# Minibinder mutations against the CHRD domain-containing protein

The target is the CHRD domain-containing protein: MHRMLRLSLLACAALLSAAPLAHAEMIMLKSELKAANEVPPNASTASGAAEASFDTSTKTLTWKVTFSGLSGPPIGAHFHGPSEPGKTAGIVLPFKSPEPPITGAAALTDAQAADLLAGKWYANIHTQANPGGEIRGQMTRQ

The starting minibinder: QNEDEELFRIMEEKLKKFMEELKKNPSKDTEKDLREMIIEVVLFLQEIPYSEKYRENYDKIWKLLEEANELLREVKRR

Predicted structure:
Amino acid sequence: MHRMLRLSLLACAALLSAAPLAHAEMIMLKSELKAANEVPPNASTASGAAEASFDTSTKTLTWKVTFSGLSGPPIGAHFHGPSEPGKTAGIVLPFKSPEPPITGAAALTDAQAADLLAGKWYANIHTQANPGGEIRGQMTRQ
Amino acid sequence: QNEDEELFRIMEEKLKKFMEELKKNPSKDTEKDLREMIIEVVLFLQEIPYSEKYRENYDKIWKLLEEANELLREVKRR
Repeated sequence: MHRMLRLSLLACAALLSAAPLAHAEMIMLKSELKAANEVPPNASTASGAAEASFDTSTKTLTWKVTFSGLSGPPIGAHFHGPSEPGKTAGIVLPFKSPEPPITGAAALTDAQAADLLAGKWYANIHTQANPGGEIRGQMTRQ
Repeated sequence: QNEDEELFRIMEEKLKKFMEELKKNPSKDTEKDLREMIIEVVLFLQEIPYSEKYRENYDKIWKLLEEANELLREVKRR
């Protein structure tokens, strides 16, 4: 009787201490957005930065994108992938607004997360002068 | 859901139509029309709600947009 009660209390304590260890790992990613990275490259002097964190337990990506010096107002902004630098890919995740600061969050599929963490996603900013993109940068894991 | 997929199809058909018109009748007017259509496609892709089930639709329309931009560059070089 007493030995079973003590084992039950230890099991409950072990269960409680295991819950904090299930917290997500956060993977940080960054990008520098430049016209020289576009396909084809363009003469814009605009620049930008993207920061993101990926929660491995919820598969949730959270991001912030900022930029300045565009040729005109942004008409679109998205993540594209999968692609290496110097190549293009379709839109994988559109941002809700192209106006900086761009913030958002989304749950990723396993395939999307693998591509992102492999550095195959890029942030891209579109303008009327450059509807295919004025500045872009690959999201690279820190 | 079906409504969003139909919107993708409509935008694809419009973009193709403007590309074909530029090929048939190269001019400053048809170049301007295609450039304006490309901008409309980018605006559409910005406003449509994201859904993973439309990933192939995103890929297809983006590829058409790249072809349209290439067509404009080719016509400019002529």

All structures and changes in binding described here are computed predictions, not measurements.

## Step 1: L45F, Q46P and Y58V

Together, L45F, Q46P and Y58V are predicted to diminish binding. In the starting binder's second helix, L45 rests on target I91, while Q46 lies against target G76 and P98 and hydrogen-bonds to the backbone of A77 and F95. Y58, in the third helix, meets target P94. The variant cannot be placed reliably. Proline lacks glutamine's amide and tends to break helices, making it a likely but unproven cause. The start remains the working design.

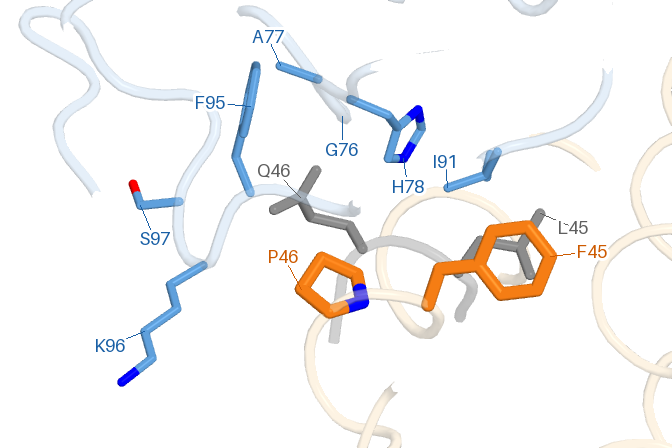
Q46P and L45F near target G76, A77, I91 and F95, with old side chains in gray, new ones in orange and target residues in blue. In every panel, a dashed line is a polar contact in that particular model; a bond that most other predictions lack is treated as absent in the text.

## Step 2: R35H and E52T

R35H with E52T gives a large boost in predicted binding. In the second helix, R35 has no lasting partner, whereas H35 hydrogen-bonds to the backbone of target Q128 and lies against A129 and P131. In the third, E52T gives up only a glancing contact with target Q112.

The binder shifts: Q46 reaches target H78, P49 meets target P94, and the backbone of Y50 bonds to that of target I91. Binder V42 and L43 leave target I75, and V42 also leaves P131. The compact, polar histidine ring plausibly explains the gain, though neither mutation is tested alone. Both enter the working design.

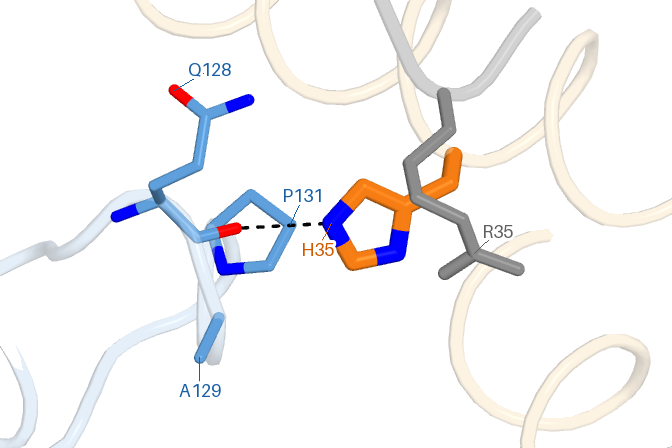
R35H beside target Q128, A129 and P131.

## Step 3: L45P

L45P is predicted to diminish binding sharply. L45 only grazes target I91 in the working design, yet the variant has no dependable placement. With so little contact to lose, the likelier cause is distortion of the second helix, since proline cannot donate a helical backbone hydrogen bond. L45 stays.

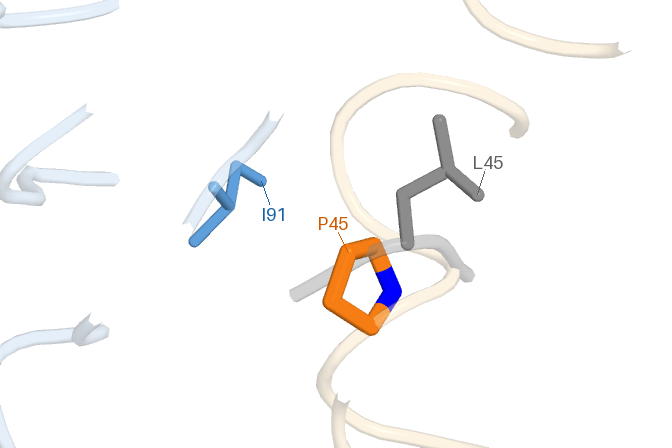
L45P near target I91, with the variant overlaid on the earlier pose.

## Step 4: H35E and I38M

Predicted binding is greatly diminished by H35E and I38M. E35 loses histidine's bond to the target Q128 backbone and its contact with A129, and merely brushes P131. One helical turn along, M38 meets target P131 as isoleucine does. The binder shifts back toward target I75, surrendering the contacts that its Q46, P49 and Y50 gain in step 2. The contacts point to position 35, where a charged carboxylate probably replaces the ring poorly, but M38 may contribute. Neither mutation is kept.

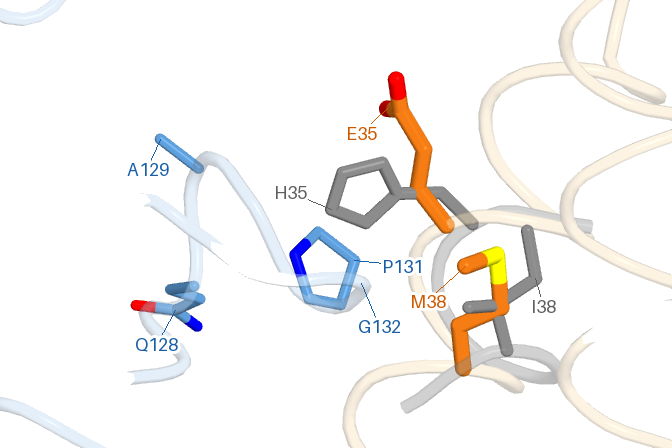
H35E and I38M with target Q128, A129, P131 and G132.

## Step 5: R55Q

R55Q is predicted to boost binding strongly. R55, in the third helix, has no steady hold on the target, while Q55 hydrogen-bonds to the backbone of target I91. The shorter, neutral side chain seems to put its amide at a suitable distance from that backbone. The pose also adjusts: binder V42 and L43 regain target I75 and V42 regains P131, while H35 leaves target A129 and Q46 leaves target H78. R55Q joins the working design.

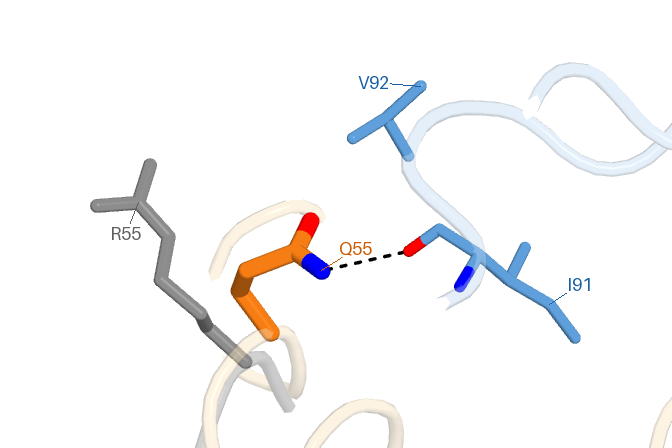
R55Q near target I91 and V92, with the old binder overlaid on the new pose.

## Step 6: Q46A

On its own, Q46A greatly diminishes predicted binding. Glutamine lies against target G76 and P98 and bonds to the backbone of A77 and F95. Alanine has neither the reach nor the polar groups for this, and no reliable bound arrangement emerges. Because alanine suits helices well, the loss probably reflects the missing side-chain interactions. Q46 is retained.

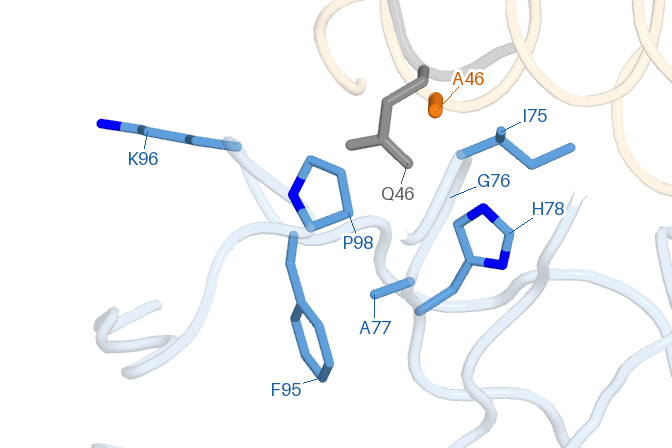
Q46A overlaid on the earlier pose, among target G76, A77, F95 and P98.

## Step 7: V42H, Q46M and E66Y

The combination of V42H, Q46M and E66Y is expected to diminish binding severely. V42, in the second helix, nestles among target I75, H126 and P131, and E66, in the third, hydrogen-bonds to target T88. The variant's placement is too uncertain to assign contacts. Histidine may crowd valine's site, methionine cannot reproduce the Q46 amide's bonds, and tyrosine removes the carboxylate at 66, but these effects cannot be separated. All are dropped.

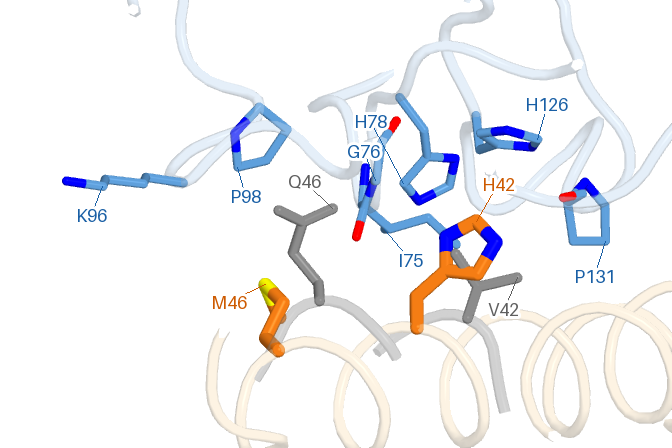
Q46M and V42H overlaid on the earlier pose, near target I75, G76, H126 and P131.

## Step 8: L45V, Q46R and Y58F

With L45V, Q46R and Y58F, modelled binding is again greatly diminished. Binder L45 and Y58 both lean on target I91 in the working design, and the variant finds no convincing position. Arginine can donate hydrogen bonds, but its length and charge may not fit where Q46 meets the target backbone. The other mutations could share the blame, and the working design is unchanged.

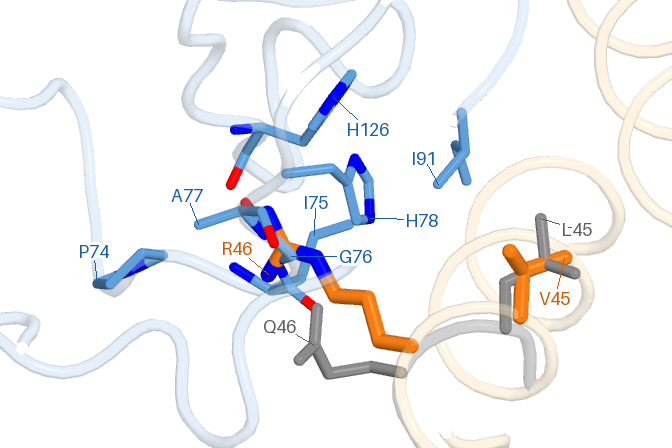
Q46R and L45V overlaid on the earlier pose, near target G76, A77, H78 and I91.

## Step 9: V42S

V42S is predicted to diminish binding by a wide margin. Valine's branched, nonpolar side chain fills the space between target I75, H126 and P131. With serine, the binder cannot be positioned with any certainty, which suggests that a small polar group leaves an important hydrophobic contact unmade. V42 stays.

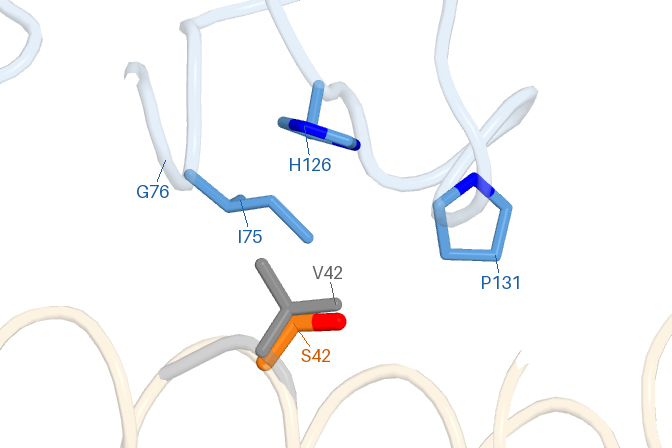
V42S overlaid on the earlier pose, beside target I75, G76, H126 and P131.

## Step 10: L43F

L43F leaves predicted binding about the same. Leucine and phenylalanine both contact target I75 from the second helix, and binder Q46 picks up a hydrogen bond to target H78. There appears to be room for a ring at 43 but little reward for it. The mutation is not adopted.

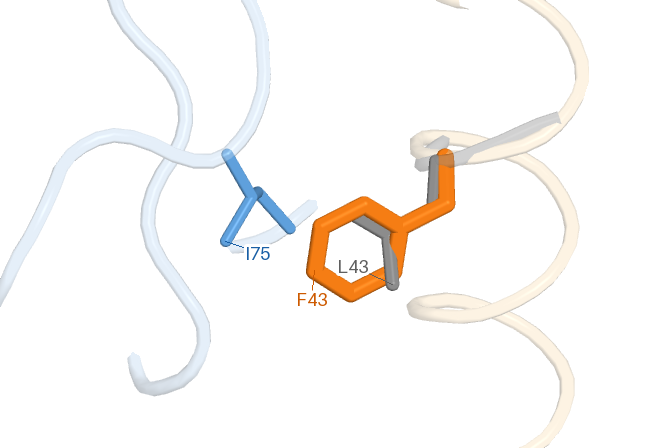
L43F next to target I75.

## Step 11: D59H and L65V

D59H and L65V, both in the third helix, make little difference to predicted binding. Position 59 skims target G90 and I91 with either residue, and V65 loses leucine's faint contact with target G132.

Elsewhere, binder Q55 moves its hydrogen bond from the backbone of target I91 to that of V92, and Q46 trades target P98 for a bond to H78. Binder Y58 gains target P94 as L45 loses target I91. These exchanges may roughly cancel, and neither mutation is carried forward.

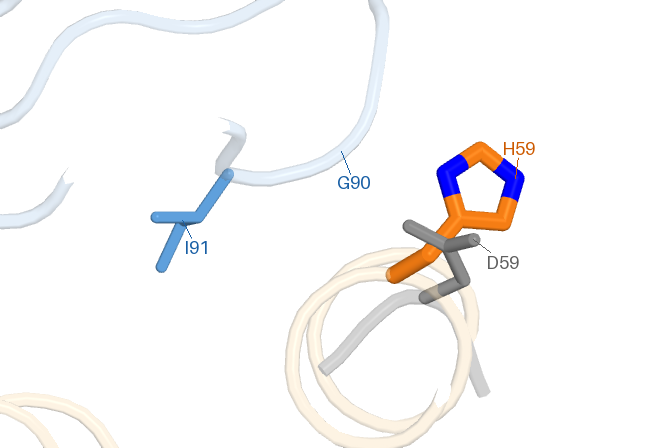
D59H beside target G90 and I91.

## Step 12: Y50F

Binding is predicted to hold steady with Y50F. Y50, in the loop between the second and third helices, lies on target L93 and P94 and hydrogen-bonds to the backbone of V92. F50 loses the bond but lies against the same residues, suggesting that the ring matters more than its hydroxyl. The working design keeps tyrosine.

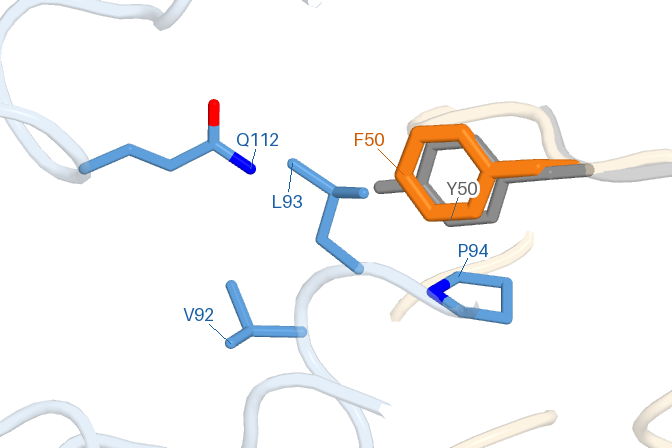
Y50F with target V92, L93, P94 and Q112.

## Step 13: L43Y, Q46N and D59S

L43Y, Q46N and D59S together steeply diminish computed binding. Y43 still meets target I75, and S59 sheds only marginal contacts with target G90 and I91. N46 bonds to the backbone of target I75 instead of A77 and F95, and no longer lies against G76 and P98. Binder Q55 also loses its bond to target I91, although H35 gains target A129.

Asparagine carries glutamine's amide on a chain one carbon shorter, so insufficient reach is a reasonable explanation, though this step does not isolate it. The set is discarded.

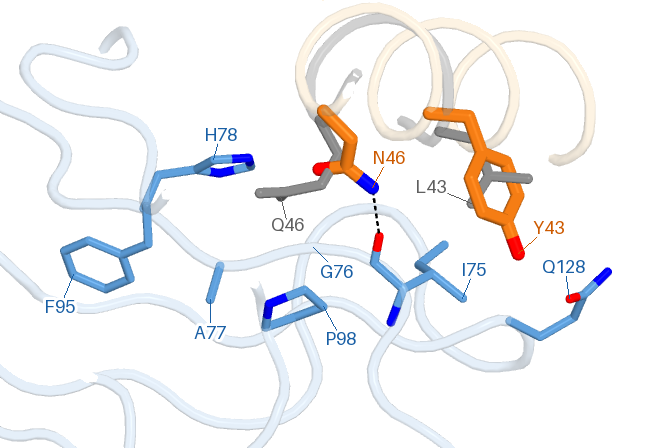
Q46N and L43Y near target I75, G76, A77, F95 and P98.

## Step 14: Q55F

Q55F is expected to diminish binding greatly. Glutamine's hydrogen bond to the target I91 backbone disappears, and phenylalanine makes only passing contact with target V92 and Q112. As both arginine and phenylalanine fare much worse here, the position seems to need a well-placed polar group more than bulk. Q55 remains.

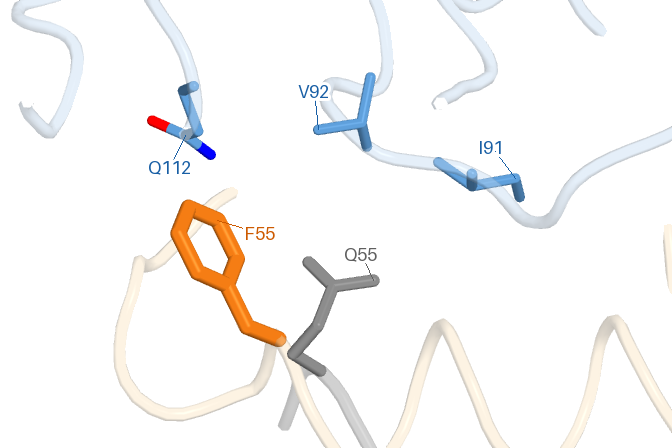
Q55F near target I91, V92 and Q112.

## Step 15: I39V, L43K and E47T

I39V, L43K and E47T, all in the second helix, are predicted to boost binding. V39 keeps isoleucine's contacts with target I75, Q128 and P131. K43 still meets target I75, presumably through the nonpolar stretch of its side chain, and position 47 has no lasting target partner before or after.

The contacts change elsewhere: binder Q46 exchanges target P98 for a hydrogen bond to H78, Y50 reaches target A106, and Y58 adds target P94. A subtly better fit is possible, but the contacts do not reveal which mutation is responsible. All three enter the working design.

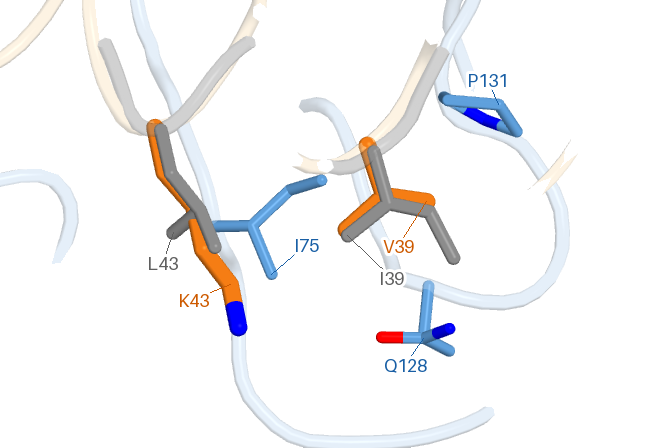
I39V and L43K with target I75, Q128 and P131.

## Step 16: I61L

Predicted binding is diminished by I61L. Neither residue at this third-helix position engages the target steadily. Binder Y50 loses target A106 while Q46 regains target P98, which does not clearly explain the result. Altered packing within the binder is one possibility. I61 is kept.

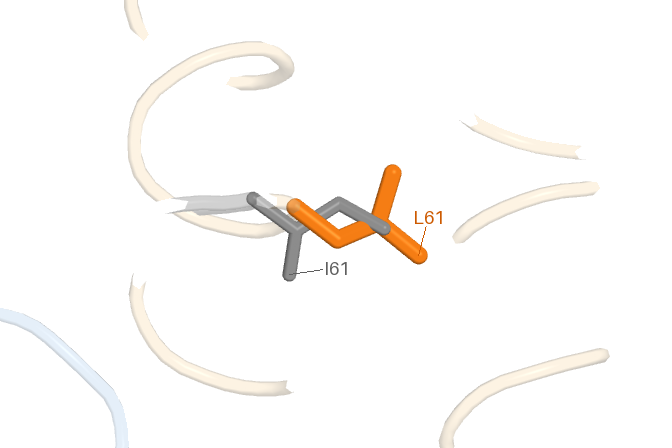
I61L, with no target residue near enough to be drawn.

## Step 17: I38L, Y58F and N69H

I38L, Y58F and N69H are predicted to diminish binding heavily. L38 preserves the contact with target P131, and F58 those with target I91 and P94. H69, in the third helix, loses only slight contacts with target P131 and G132.

Beyond these sites, binder V42 leaves target P131, and Y50 loses both target A106 and a hydrogen bond to Q112. Binder H35 gains target A129, and Q46 gains target P98. The harm may be indirect and cannot be assigned to one mutation. None is retained.

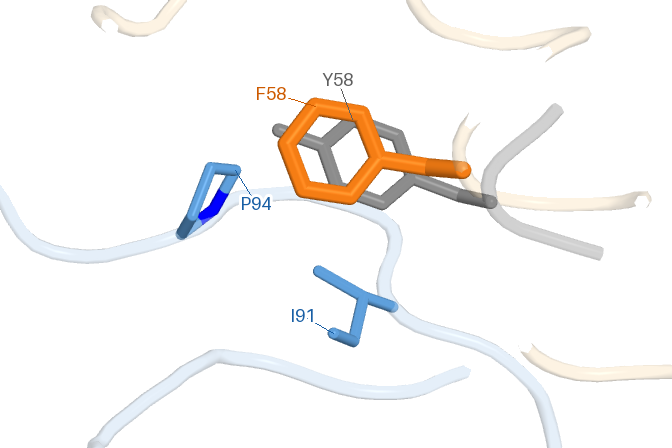
Y58F beside target I91 and P94.

## The design with R35H, I39V, L43K, E47T, E52T and R55Q

The best design overall combines steps 2, 5 and 15. Its predicted binding is greatly boosted over the start, and its interface is modelled with confidence.

Its sequence: QNEDEELFRIMEEKLKKFMEELKKNPSKDTEKDLHEMIVEVVKFLQTIPYSTKYQENYDKIWKLLEEANELLREVKRR

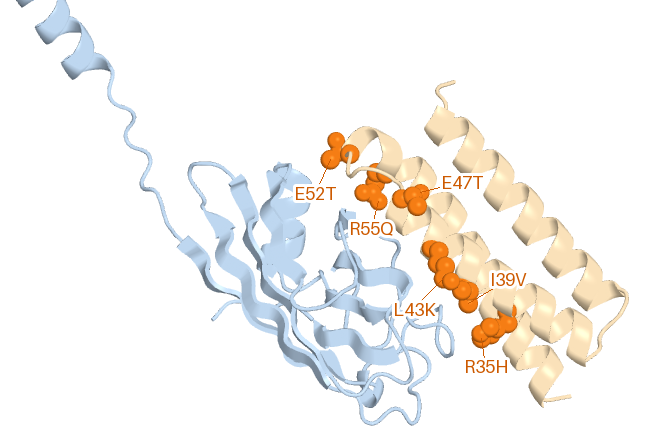
The final complex, with the target in pale blue, the binder in pale orange and side chains that differ from the start as orange spheres.

The predictions favor polar side chains that reach the target's backbone: binder H35 to target Q128, Q46 to target A77 and F95, and Q55 to target I91. Single mutations support both glutamines, while the evidence for histidine comes from paired changes.

They also favor nonpolar cover around these bonds. Valine at binder position 42 fits among target I75, H126 and P131, with aliphatic residues at 38 and 39 alongside. An aromatic ring at 50 covers target L93 and P94, and binder L45 and Y58 meet target I91. Binder W62 lies against target H78, H80, G90, I91 and H126, E66 bonds to target T88, and R73 meets target P40, though no step tests these three individually. Position 43 is more tolerant, contacting target I75 as leucine, phenylalanine or lysine.

The predictions argue against proline in the second helix, a small polar residue at 42, arginine or phenylalanine at 55, and replacing Q46, since every variant lacking it fares worse. Even conservative changes without direct target contact, such as I61L, can diminish predicted binding.